# Substitutions in a minibinder against a HutD family protein

The target was a HutD family protein from Komagataeibacter, possibly a single domain of it.

Target sequence: MTPRVFSIQTLPVSAWKNGQGITRTLTDAPGWRVSIATIDRSCPFSTYSGMQRQQALLSGDGLELITPTHESLQLERAGPVLSFSGAVPLTCRLKGGAVTVLNVMFVPDRFPHAGIRSVTTAFLPDAIQDTIIVPVRGSWRVTCINNVVRHVTTGNIMRGRIQYIAPIADHDTLCYVASSCM

Starting binder: MIVLDSDEEGERFFRMLRKVQKFLGGRPIETNREFIRALERLAKDKGDEEAREIAREAKRKAR

Predicted starting complex, target first:
Amino acid sequence: MTPRVFSIQTLPVSAWKNGQGITRTLTDAPGWRVSIATIDRSCPFSTYSGMQRQQALLSGDGLELITPTHESLQLERAGPVLSFSGAVPLTCRLKGGAVTVLNVMFVPDRFPHAGIRSVTTAFLPDAIQDTIIVPVRGSWRVTCINNVVRHVTTGNIMRGRIQYIAPIADHDTLCYVASSCM
Amino acid sequence: MIVLDSDEEGERFFRMLRKVQKFLGGRPIETNREFIRALERLAKDKGDEEAREIAREAKRKAR
Repeated sequence: MTPRVFSIQTLPVSAWKNGQGITRTLTDAPGWRVSIATIDRSCPFSTYSGMQRQQALLSGDGLELITPTHESLQLERAGPVLSFSGAVPLTCRLKGGAVTVLNVMFVPDRFPHAGIRSVTTAFLPDAIQDTIIVPVRGSWRVTCINNVVRHVTTGNIMRGRIQYIAPIADHDTLCYVASSCM
Repeated sequence: MIVLDSDEEGERFFRMLRKVQKFLGGRPIETNREFIRALERLAKDKGDEEAREIAREAKRKAR
């Protein structure tokens, strides 16, 4: 796959039926999906039987996911990754204004190692995998399998077969890495 | 995935990745297992002690 950098704003938009948010889809393959959601108001999440979900905060003051039994999962800052079953009906409660989140959904039997990883330092992913790089804080140098180098910062996404990624000399760096085989 | 503890360690590993790619005739290294095998080959065939050291470190850090 040819490496690509693109702005989040250029991704296809699906408005939620309830009017409380939008979803921008990065990938949508059988049993595996990556998307970015902007959630404007507290609202119920759709259910997706047979799917596992992971979610991480991109921007905003955070959210809480509340189960029917009133247990809660907290996503209060960028960095942590929540993991939960897509079959559970959850209500999202915003802690402040609108939030933007990275979502990964996958069929666990097909993609037992899919997910999101948070990194703050250099790393070498396996370049055999199609990898999605989502900078949250700082700029990131990305070296692709064809040895092309890109600098990617917040608001942009890098996707492809990637040999190496490192934060560019900024303090307080954060990047999410999403793949069907982490 | 091999997560590195600093930018300096990252640069060291990346320079070695490029070195082993050249050693293999420019073929891409697609997995961390291939990287480690190439380092071990370079250490054996050329006596490259840095490659031997990085191979040991990469094995410890590998997913």

All structures and binding outcomes here came from computation, and none was measured.

## 1. Position 7

The first mutant changed D to T at position 7, in the binder's first helix, where the aspartate had only grazed target P167. With threonine in place, the binder was predicted to bind far better than the starting design, and this mutant became the baseline.

T7 hydrogen-bonded to target D170, and binder E11 gained a hydrogen bond to target Y164. Replacing a negative charge with a neutral hydroxyl probably suited the acidic neighbour.

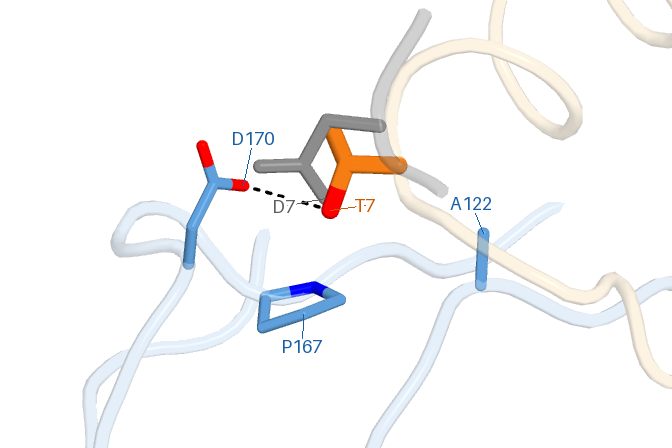
D to T at position 7 near target A122, P167 and D170, with the old side chain gray, the new one orange and target residues blue. Each close-up shows one of several predicted models, with close polar atoms joined by dashes; the description keeps to bonds found in a majority of the models.

## 2. Position 11

E became Q at position 11 in the first helix. The glutamate had formed a salt bridge with target R141, besides hydrogen-bonding to and resting against target Y164. The predicted affinity fell far below the baseline's, and the substitution was dropped.

No reliable bound arrangement emerged. Glutamine keeps roughly the same shape without the charge, which suggested that a carboxylate mattered here.

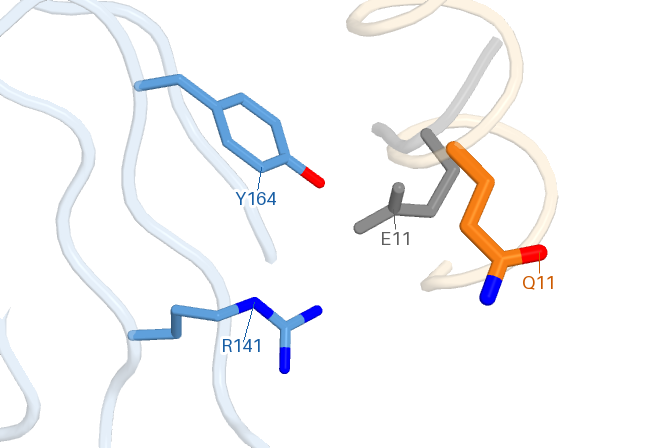
E to Q at position 11, overlaid on the baseline's pose beside target R141 and Y164.

## 3. Positions 10 and 18

This mutant combined G to V at position 10 with R to S at position 18, both in the first helix. G10 had made a backbone hydrogen bond to target Y164, and R18 had hydrogen-bonded to target N147 and Q163. Against the target, the pair was predicted to perform far worse than the baseline and was discarded.

Its placement was uncertain. Valine may have crowded a close approach, or serine may have been too short to reach arginine's partners, but the effects could not be separated.

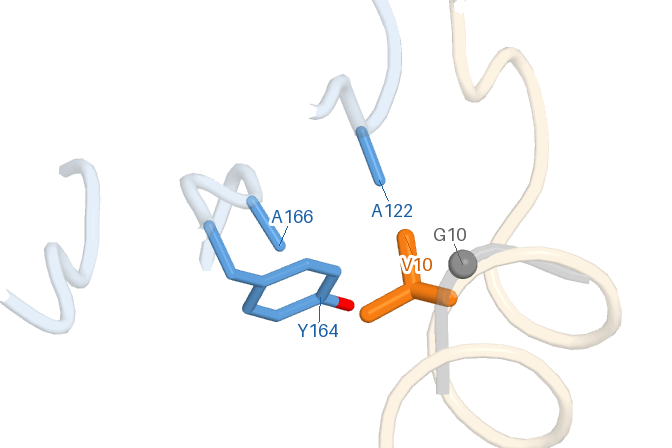
G to V at position 10, overlaid on the baseline's pose near target A122, Y164 and A166.

## 4. Position 2

I became V at position 2, in the binder's opening loop, whose backbone there had paired with that of target L124. With valine, the binder was expected to bind far worse, so isoleucine stayed.

The mutant could not be positioned with confidence. A backbone bond does not explain such sensitivity to losing one carbon.

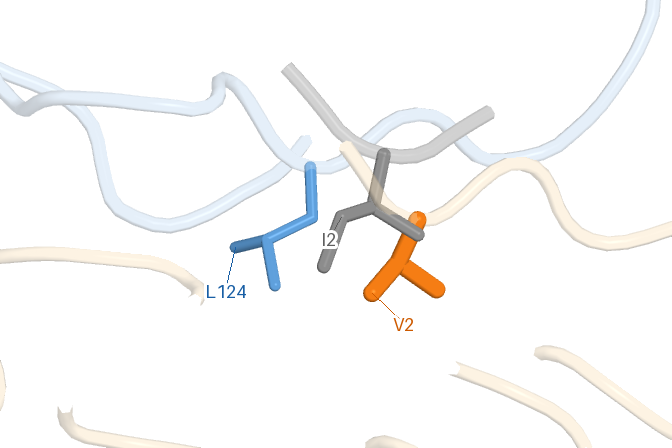
I to V at position 2, beside target L124.

## 5. Positions 1 and 6

The opening loop received M to V at position 1 and S to F at position 6. M1 had lain against target R117, F123, P125 and M182, while S6 had brushed target T121 and A122. The computed affinity trailed the baseline's by a wide margin, and neither substitution was kept.

No dependable complex was obtained. Valine's shorter reach or phenylalanine's bulk could have been responsible.

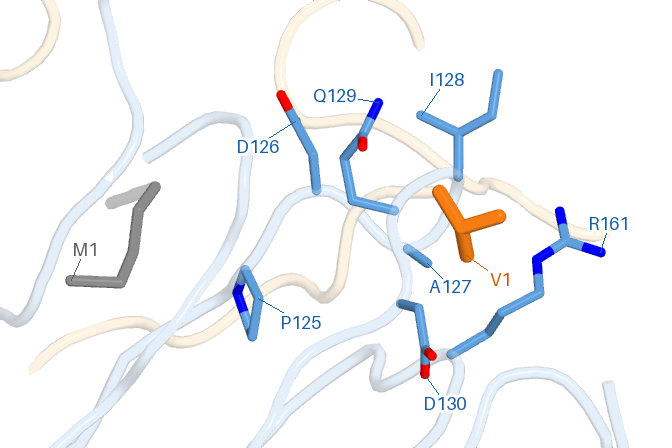
M to V at position 1, overlaid on the baseline's pose, with target residues including P125, D126, I128 and R161.

## 6. Positions 4 and 32

L to M at position 4 came with N to L at position 32, in the second helix. L4 had made backbone hydrogen bonds to target T121 and A122 and touched target A122 and F123; N32 had hydrogen-bonded to target D126. The mutant was predicted to perform on par with the baseline and was not adopted.

M4 kept the backbone bonds and leaned on target A122 and L124. L32 lost the bonds to D126, while binder I29 gained a backbone bond to target Q163. The D126 bonds seemed dispensable, although gains elsewhere may have masked their loss.

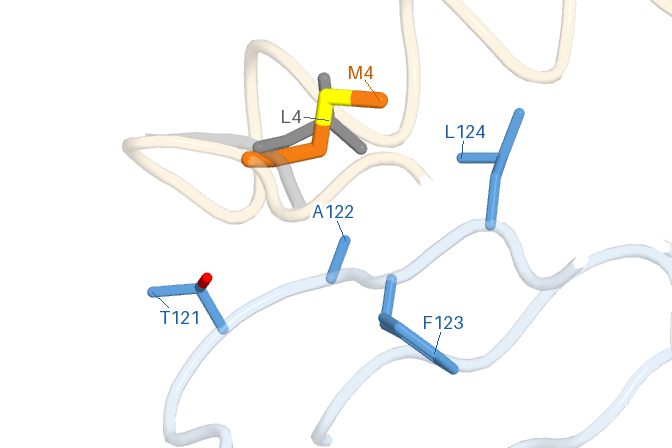
L to M at position 4, among target T121, A122, F123 and L124.

## 7. Positions 2 and 11

I to F at position 2 was combined with E to P at position 11. I2 had paired with the backbone of target L124, and E11 had engaged target R141 and Y164. With both in place, predicted binding was far weaker, and the baseline stood.

The model found no convincing pose. Proline removes the charge and tends to disrupt helices, but both positions had already been sensitive alone, so either could have contributed.

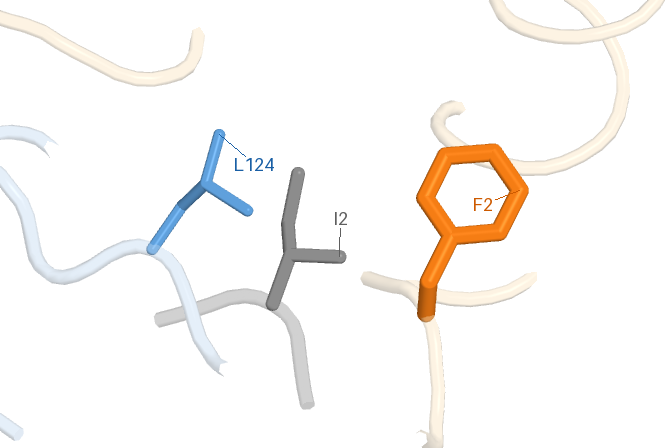
I to F at position 2, overlaid on the baseline's pose beside target L124.

## 8. Position 35

F became W at position 35 in the second helix, where the phenyl ring had rested on target L124. The affinity expected with tryptophan lay far below the baseline's, so phenylalanine remained.

The bound arrangement was unresolved. The larger ring may not have fitted between L124 and the binder's own core.

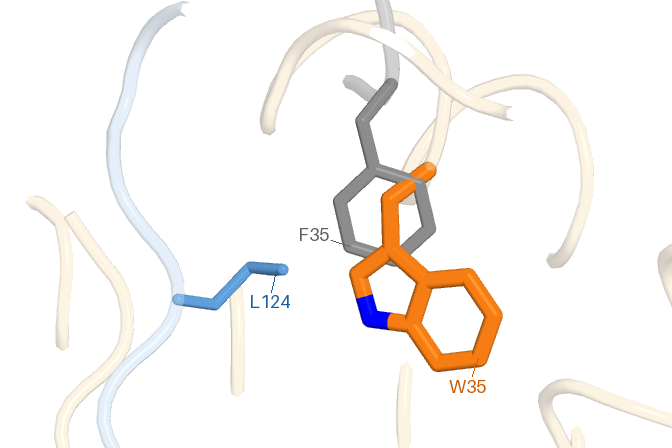
F to W at position 35, beside target L124.

## 9. Position 6

S became E at position 6, a loop residue in only light contact with target T121 and A122. This mutant was predicted to perform far worse against the target and was set aside.

It had no trustworthy pose. Both replacements tried here were larger than serine, so space may have been limited, though the phenylalanine was never tested alone.

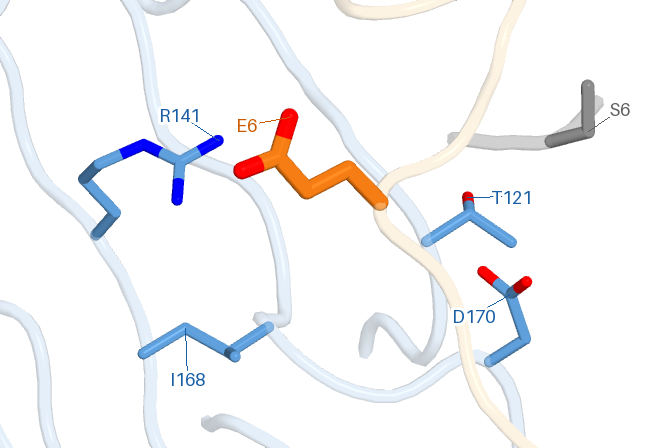
S to E at position 6, overlaid on the baseline's pose near target T121, R141, I168 and D170.

## 10. Positions 30 and 62

E to L at position 30, in the loop before the second helix, accompanied A to Y at position 62 in the third. E30 had paired with the backbone of target A127 and I128, rested on I128 and formed a salt bridge with target R161. A62 had no lasting target contact. With these substitutions, the binder was predicted to bind better, and both entered the baseline.

L30 kept the backbone bonds and the I128 contact but lost the salt bridge, and Y62 made no lasting contact. Binder I29 gained a backbone bond to target Q163, while binder G10 and P28 lost their contacts with target Y164 and I145, respectively. Leucine may have suited the nonpolar I128, but neither substitution could be credited alone.

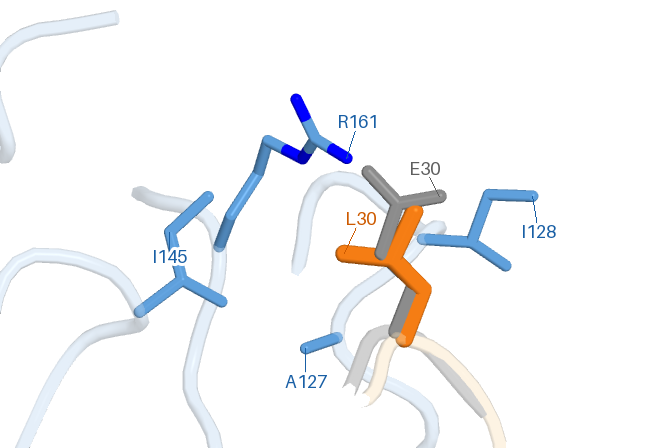
E to L at position 30, near target A127, I128, I145 and R161.

## 11. Position 45

D became E at position 45, a second-helix residue without persistent target contact. The computed affinity roughly equalled the baseline's, and aspartate was retained.

Glutamate did not engage the target either, so preserving the charge away from the interface probably changed little.

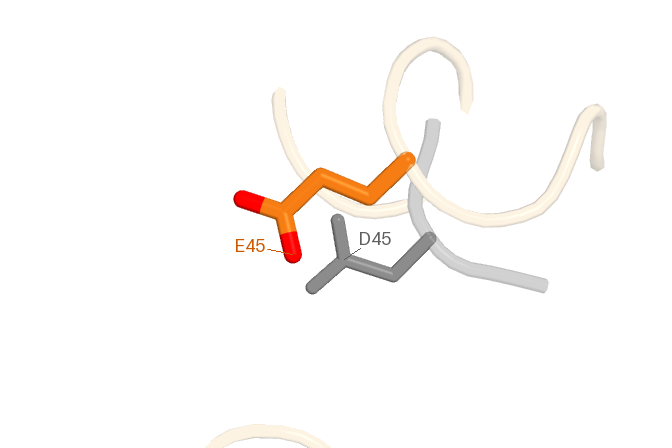
D to E at position 45, with no target residue close enough to draw.

## 12. Position 30

L became Q at position 30, where leucine had touched target I128 and bonded through its backbone to target A127 and I128. Against the target, the mutant was predicted to outperform the baseline and took its place.

Q30 preserved those contacts, reached target I145 and hydrogen-bonded to target R161. Binder P28 also regained I145. Glutamine apparently suited this mixed surface, laying its carbon chain against the isoleucines and offering arginine a polar partner without needing a charge.

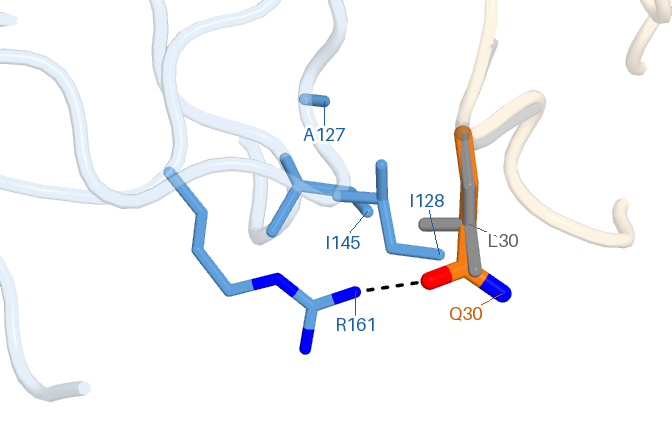
L to Q at position 30, near target A127, I128, I145 and R161.

## 13. Position 28

P became K at position 28, a loop residue lying against target I145. With lysine, the binder was expected to bind about as well as before, and the baseline was unchanged.

K28 still touched I145, presumably through its long carbon chain. Binder E11 lost its salt bridge to target R141 without evident cost, a caution against relying on any single modelled contact.

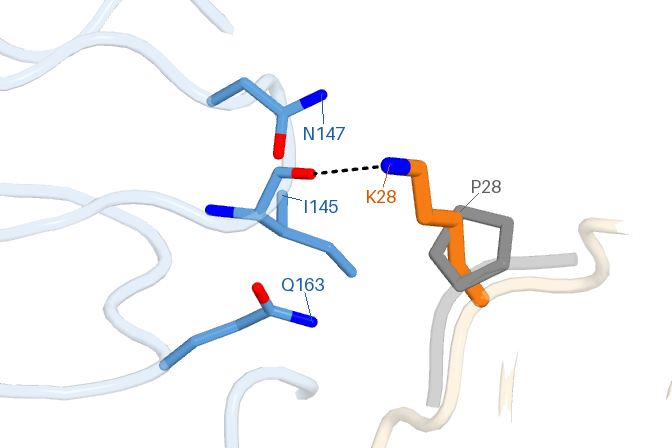
P to K at position 28, near target I145, N147 and Q163.

## 14. Position 13

F became L at position 13 in the first helix, where the ring had only skimmed target L124. The predicted affinity was far lower than the baseline's, and the substitution was not kept.

No pose could be assigned confidently. So light a contact hardly explained the loss; the ring may instead have supported the binder's own fold.

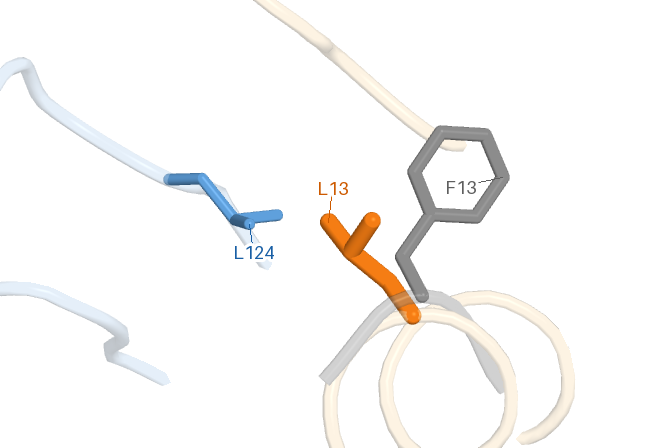
F to L at position 13, overlaid on the baseline's pose beside target L124.

## 15. Position 1

M became A at position 1. The methionine had spanned target R117, F123, P125, V177 and M182. This mutant was predicted to perform far worse than the baseline, so methionine stayed.

A1 reached only F123. Binder V3 also lost target V119, although binder L4 gained target L124. The largely nonpolar patch seemed to need a long side chain, consistent with the earlier mutant containing valine here.

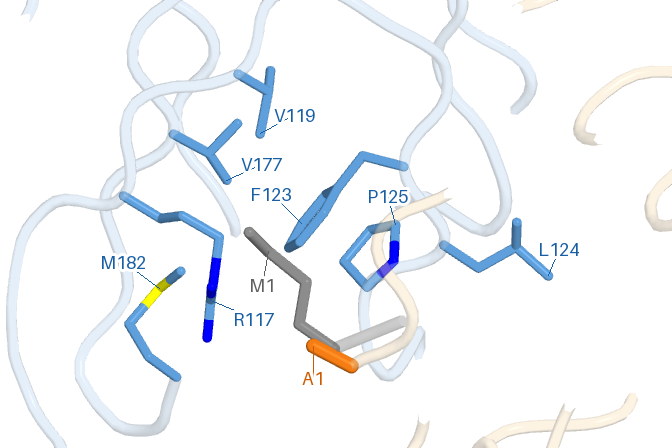
M to A at position 1, among target R117, F123, P125, V177 and M182.

## 16. Positions 4 and 28

L to A at position 4 was paired with P to K at position 28. L4 had made backbone bonds to target T121 and A122 and touched target A122 and F123; P28 had rested on target I145. With both substitutions, predicted binding was about the same, and neither was carried forward.

A4 retained the backbone bonds but lost F123. K28 kept touching I145 and hydrogen-bonded to its backbone and to target N147. Binder F13 settled against target L124, while binder I29 lost its bond to target Q163. These gains and losses may have balanced.

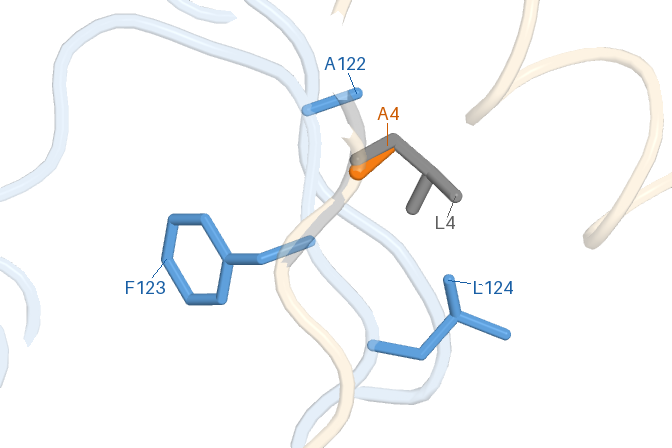
L to A at position 4 in the double mutant, near target A122, F123 and L124.

## 17. Position 4

L to A at position 4 was then made alone, again replacing the leucine that contacted target T121, A122 and F123. The computed affinity was close to the baseline's, and leucine remained.

A4 kept only the backbone pairing with A122. Binder F13 again met target L124, and binder Q30 lost target I145. Since this pairing persisted with leucine, methionine and alanine, position 4 probably contributed mainly through its backbone.

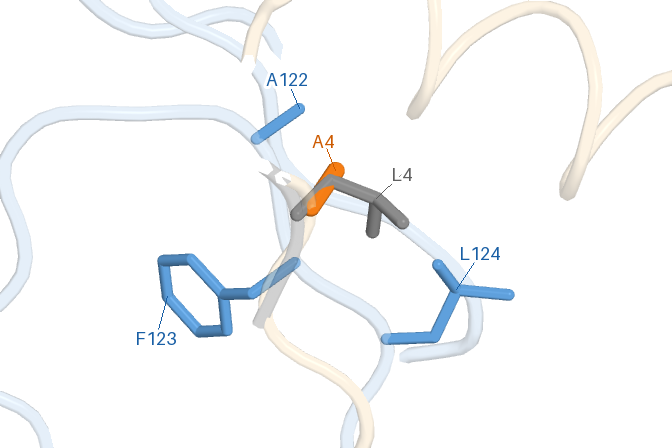
L to A at position 4 alone, near target A122, F123 and L124.

## 18. Position 7

T returned to D at position 7. In this baseline, the threonine had only lightly touched target A122, Y164, A166, P167 and D170. Against the target, the mutant was predicted to perform far worse, and threonine was kept.

D7 hydrogen-bonded to the backbone of target A122 and rested on P167, so added contacts did not ensure better predicted binding. With threonine's bond to D170 no longer evident, avoiding a negative charge near D170 seemed the likelier explanation for its advantage.

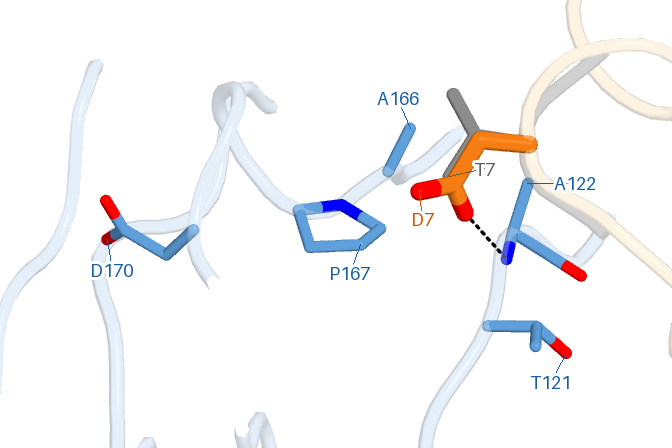
T to D at position 7, near target A122, P167 and D170.

## The resulting design

The best design was mutant 12, carrying D to T at position 7, E to Q at position 30 and A to Y at position 62. Its interface was modelled with confidence, and it was predicted to bind far better than the starting design.

Final binder: MIVLDSTEEGERFFRMLRKVQKFLGGRPIQTNREFIRALERLAKDKGDEEAREIAREAKRKYR

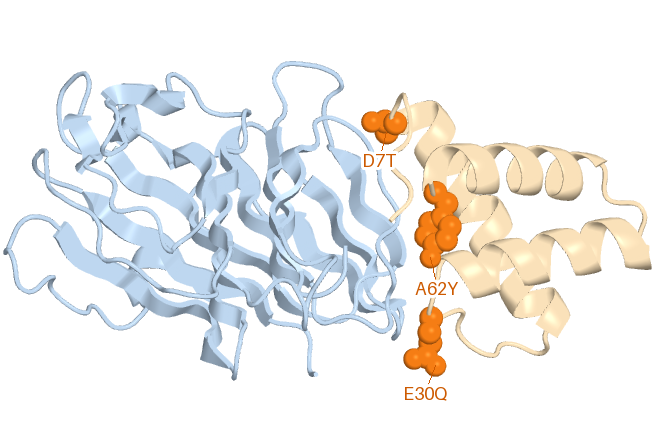
The final complex, with the target pale blue, the binder pale orange and side chains differing from the start as orange spheres.

## What this target wants from a binder

The predictions favored backbone pairing of binder positions 2 and 4 with target L124 and A122, and of position 30 with target A127 and I128. Among binder side chains, they favored a long nonpolar one at position 1 for the patch around target F123, neutral threonine at 7 near target D170, glutamate at 11 facing target R141 and Y164, and glutamine at 30 beside target I128, I145 and R161. Binder F14 and L17 also lay against the target but were never varied.

The predictions disfavored shortening binder M1 or I2, putting glutamate at 6 or aspartate at 7, neutralizing E11, shrinking F13 and enlarging F35. Binder positions 4, 28 and 45 tolerated the substitutions tried, while the contribution of Y62 remained unresolved.